Swaps in a nanobody designed against HypA

The starting design was a 118-residue nanobody (VHH) for which modelling found no reliable position on its target, the hydrogenase maturation nickel metallochaperone HypA from a Candidatus Bathyarchaeota archaeon. Every structure and binding outcome here was computed, and none came from experiment.

Target: MRNQKKSSRSILVRKVEEFLSQGRNKFYLREIVEEAHVSLIDAENFFLPLLKEHEVKGFLEVRCPTCEAELGTYKRYPEIPEELFCEFCETEFPRSSEYVEIVLEVVGKFFRATKDFSTFNSKKTHKNGNEQIIERCY

Starting nanobody: QVQLVESGGGLVQAGGSLRLSCAASGSISSIKTMGWYRQAPGKQRDFLAVISSRGRTRYADSVKGRFTISRDNAKNTAYLQMNSLKVEDTAVYYCAAIIEDDLSKIYWGQGTQVTVSS

Residues are numbered sequentially along each chain, without an antibody numbering scheme. Each candidate made one swap in the parent, the best nanobody up to that point, and was compared with it.

Candidate 1. Against the parent, the I106N variant lost on predicted affinity. The swap put a polar amide in place of a hydrophobic CDR3 side chain. Neither version had a dependable placement on HypA, so contacts could not explain the loss.

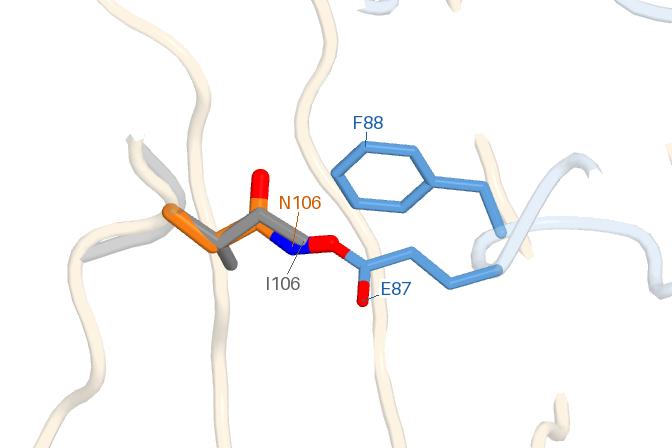
I106N near target E87 and F88, with the parent laid onto the new pose; in all close-ups the old side chain is gray, the new one orange and target residues blue. Throughout, dashed lines are the polar contacts of just the one model drawn; the text goes by what most predictions agree on, which may be fewer bonds.

Candidate 2. Upon T33V, the complex was predicted to form less readily. Valine kept the branched shape of this CDR1 threonine but replaced its hydroxyl with a methyl group. The binding position remained uncertain.

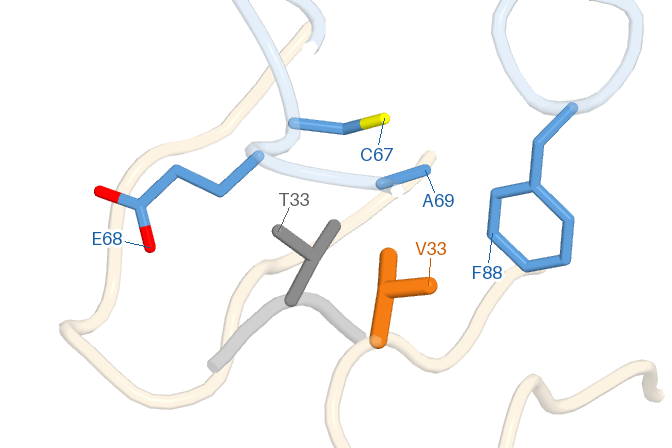
T33V with target C67, E68, A69 and F88.

Candidate 3. Relative to the parent, T33E was expected to bind worse. The same CDR1 position now held a longer, negatively charged side chain, again with no trustworthy interface to interpret.

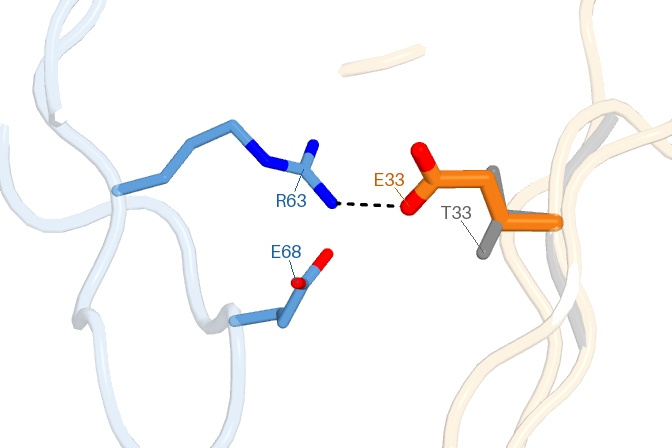
T33E near target R63 and E68, with the parent laid onto the new pose.

Candidate 4. The L103G variant showed essentially unchanged predicted binding. It removed a CDR3 side chain altogether, but neither version docked convincingly, so the tie said little about the leucine's role. The parent was kept.

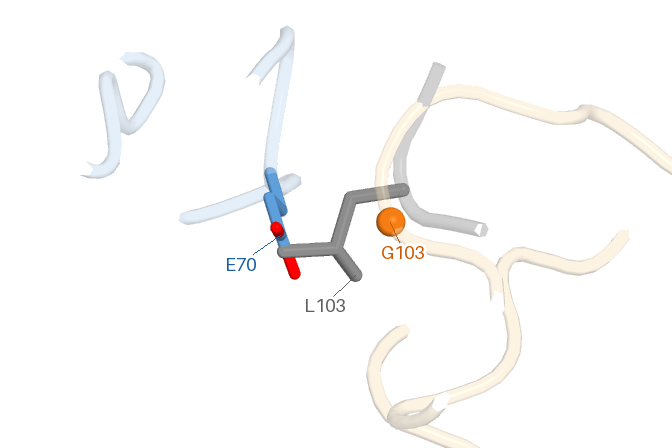
L103G near target E70, with the parent laid onto the new pose.

Candidate 5. By the model's reckoning, the T33Y variant was a weaker binder than the parent. Tyrosine offered a hydroxyl at the far end of a bulky ring, and the nanobody still found no settled site.

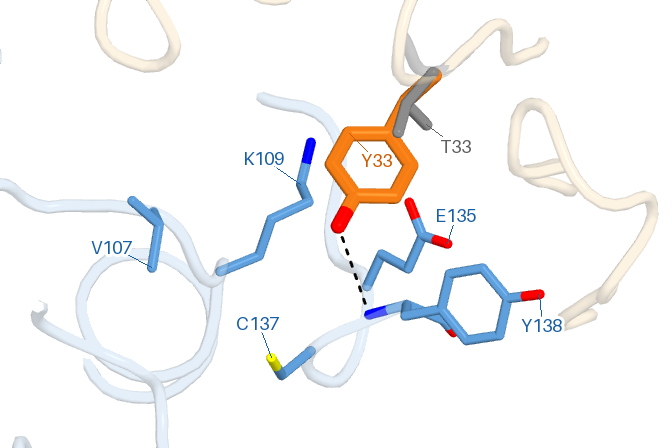
T33Y near target V107, K109, E135, C137 and Y138, with the parent laid onto the new pose.

Candidate 6. The T33I variant's computed affinity sank below the parent's. Isoleucine was branched like threonine, but larger and nonpolar. With the placement unresolved, no particular contact could be blamed, and the starting design remained the parent.

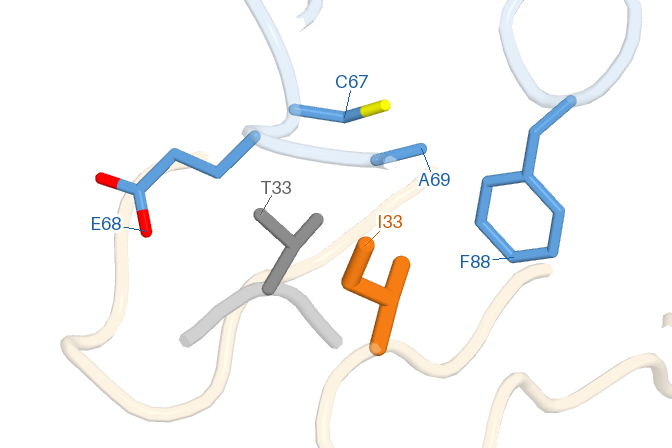
T33I with target C67, E68, A69 and F88.

Candidate 7. Against the parent, the S104V variant won on predicted affinity by a wide margin. The nanobody now took up a well-defined position, in which V104 of CDR3 made a backbone hydrogen bond to target Y28 and packed against target R63, both strand residues. Serine has the same backbone groups, so the gain may have come from valine's nonpolar packing and its preference for an extended backbone, which could present that bond well. This variant became the parent.

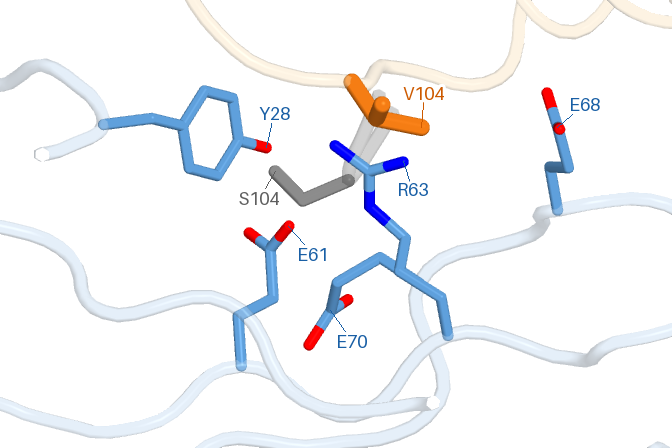
S104V among target Y28, E61, R63, E68 and E70, with the parent laid onto the new pose.

Candidate 8. Upon K32F, the complex was predicted to form far less readily. In the parent, K32 of CDR1 lay against target E68 and formed a salt bridge with it, despite being close to the positive target R63. With phenylalanine the defined binding position was lost. An uncharged, bulky ring probably suited this charged patch poorly.

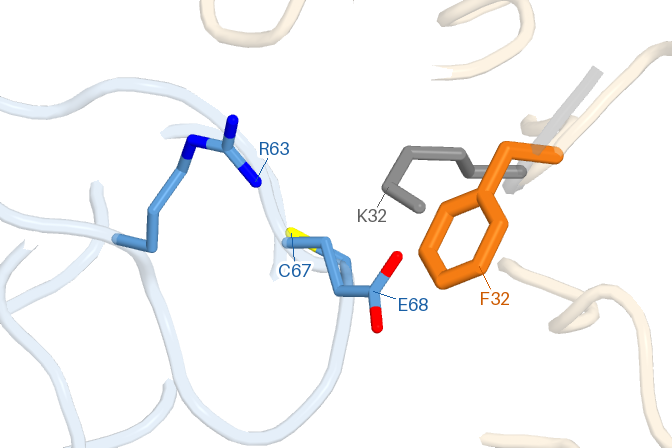
K32F near target R63, C67 and E68, with the variant laid onto the parent's pose.

Candidate 9. Relative to the parent, T33V was expected to bind much worse. T33 had rested against target C67 and hydrogen-bonded to its backbone, whereas the variant could no longer be placed reliably. Since valine is nearly the same shape, the missing hydroxyl was the likely cause. A need for a small hydrogen-bonding side chain would also fit the earlier losses with valine, glutamate, tyrosine and isoleucine, although those had no clear interface.

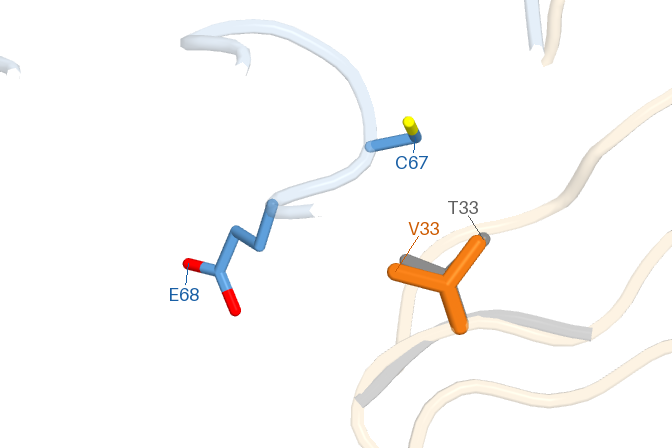
T33V beside target C67 and E68, with the variant laid onto the parent's pose.

Candidate 10. The E100P variant showed sharply reduced predicted binding. E100 in CDR3 had formed salt bridges with target R30, in a helix, and target R63. The proline version had no credible docking position. Proline both removes the charge and restricts the backbone, and either effect could have been responsible.

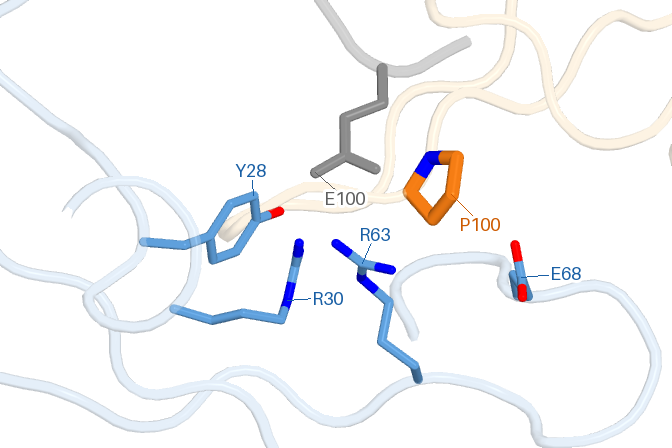
E100P near target Y28, R30, R63 and E68, with the variant laid onto the parent's pose.

Candidate 11. By the model's reckoning, the L103D variant was a far weaker binder than the parent. The nanobody's L103 had packed against the target's K26, F27 and Y28, and against the target's own V103. With aspartate, the placement became uncertain again. A short, charged group was probably a poor match for the nonpolar surface that leucine had covered.

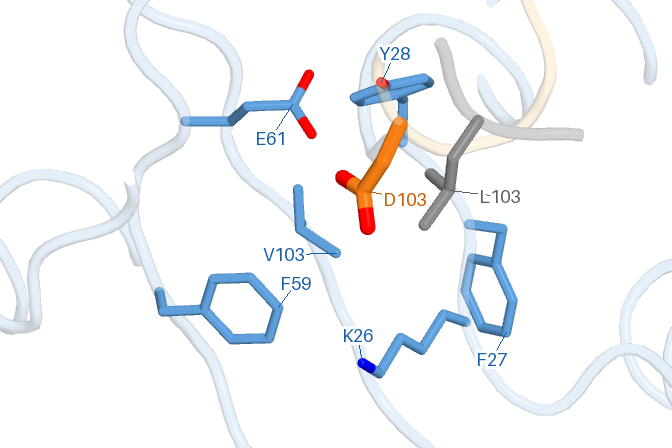
L103D near target K26, F27, Y28 and V103, with the variant laid onto the parent's pose.

Candidate 12. The D102H variant's computed affinity rose above the parent's. D102 in CDR3 had engaged target R24, a loop residue, through a salt bridge, a backbone hydrogen bond and packing. Histidine touched and hydrogen-bonded to both R24 and the helical target residue E31. Its ring can donate and accept hydrogen bonds, which may suit oppositely charged neighbours better than a plain negative charge. The gain came despite losing the R24 salt bridge and the one between nanobody K32 and target E68. D102H was carried forward alongside S104V.

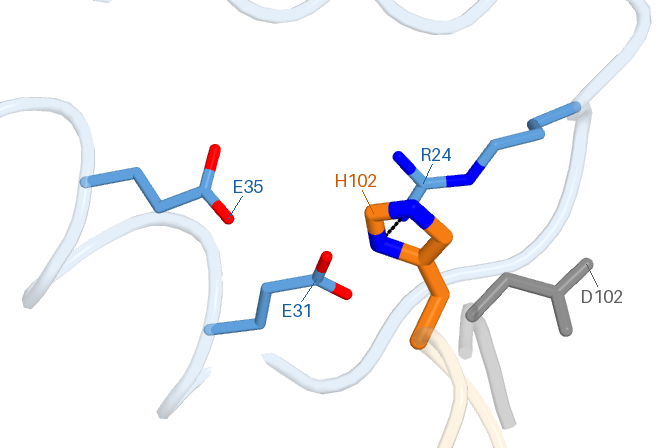
D102H with target R24, E31 and E35.

Candidate 13. Against the parent, the I106N variant won decisively on predicted affinity. I106 had packed only against target F88. Asparagine kept that contact, added packing against target E70 and hydrogen-bonded to the E70 backbone. This apparently outweighed the packing lost between nanobody R58 and target C89, and between nanobody I98 and target C67 and E68. The same swap had lost in candidate 1, which suggests that the amide helped only once CDR3 was held near its partner. The new parent carried S104V+D102H+I106N.

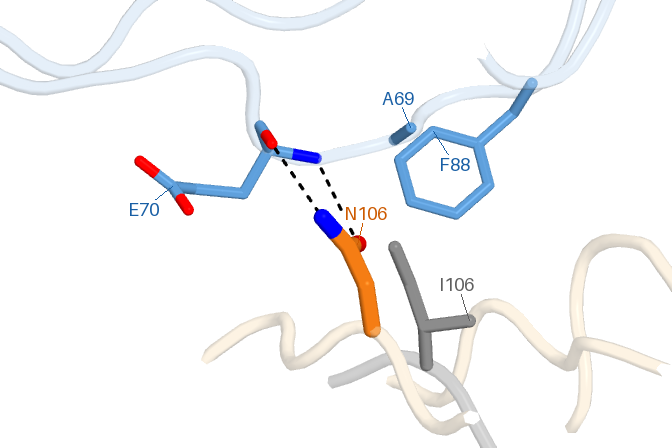
I106N with target A69, E70 and F88.

Candidate 14. Upon I98W, the complex was predicted to form much less readily. I98 in CDR3 had sat against target A69 and F88. Tryptophan touched target L71 and F88 and hydrogen-bonded to the backbones of E70 and L71, but the nanobody shifted. Its V50 and R58 picked up contacts with target C67 and T66 respectively, while its N106 lost the bond to E70. The large ring probably could not fit without displacing a better arrangement.

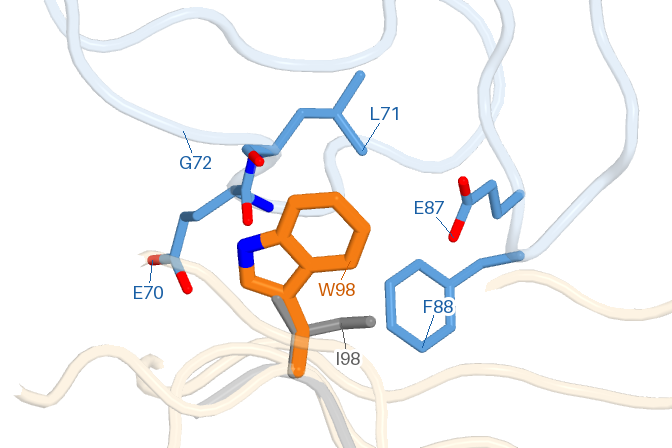
I98W near target E70, L71, G72, E87 and F88, with the parent laid onto the new pose.

Candidate 15. Relative to the parent, L103G was expected to bind far worse. Leucine had covered target K26, F27 and Y28, whereas glycine only grazed Y28. Nanobody I98 regained contact with target C67 and E68, but nanobody R58 and H102 lost their hydrogen bonds to target T91 and E31 respectively, and nanobody A96 came away from target F88. Together with L103D, this suggested that leucine anchored CDR3. The tie in candidate 4 probably reflected the lack of a settled interface to disrupt.

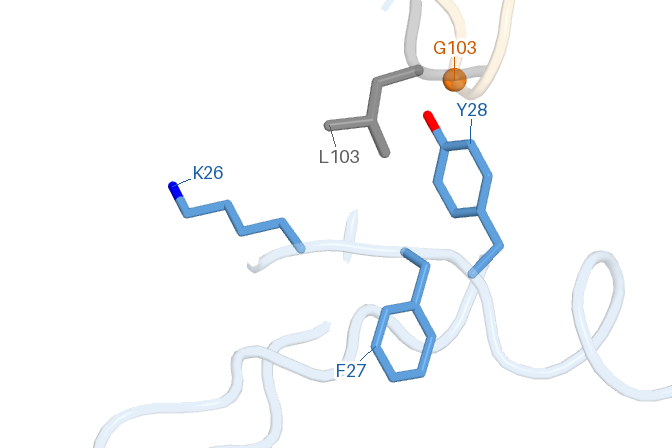
L103G with target K26, F27 and Y28.

The best design overall was candidate 13, S104V+D102H+I106N. It had a confidently modelled interface and was predicted to bind far better than the starting design.

Final nanobody: QVQLVESGGGLVQAGGSLRLSCAASGSISSIKTMGWYRQAPGKQRDFLAVISSRGRTRYADSVKGRFTISRDNAKNTAYLQMNSLKVEDTAVYYCAAIIEDHLVKNYWGQGTQVTVSS

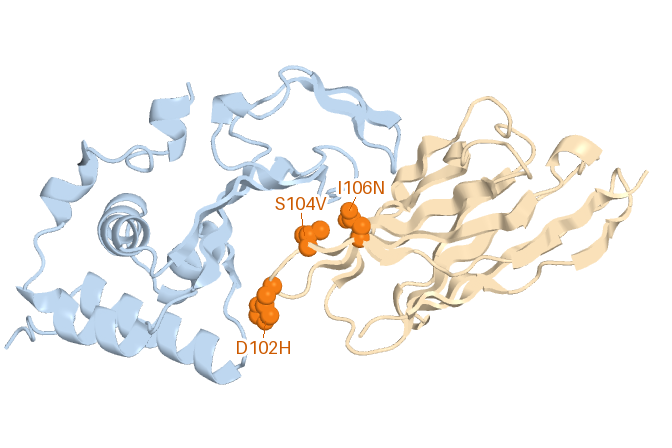
The final complex, with the target pale blue, the nanobody pale orange and the side chains changed by S104V+D102H+I106N as orange spheres.

Against HypA, the predictions favored a CDR3 seated along the target's K26–Y28 strand. That meant a hydrophobic leucine at nanobody position 103, and valine at 104 to pack on target R63 while its backbone bonded to Y28. Polar side chains flanked this pair: an acid at 100 for target R30, histidine at 102 for target R24 and E31, and, once the loop was seated, asparagine at 106 for the target's E70 backbone. In CDR1, the predictions favored threonine at 33 for the target's C67 backbone and lysine at 32 beside target E68.

Target F88 was the other focus, contacted by nanobody Y37, F47, A96, I98, N106 and W108, with a compact hydrophobic residue preferred to tryptophan at 98. Next to it, nanobody V50 packed on target C89, and R58 bonded to the C89 backbone and to T91. The framework and CDR2 positions and A96 were never varied, so their importance rested on modelled contacts alone.

The predictions argued against bulky rings at nanobody positions 32 and 98, nonpolar or larger residues at 33, proline at 100, and aspartate or glycine at 103 in a seated CDR3.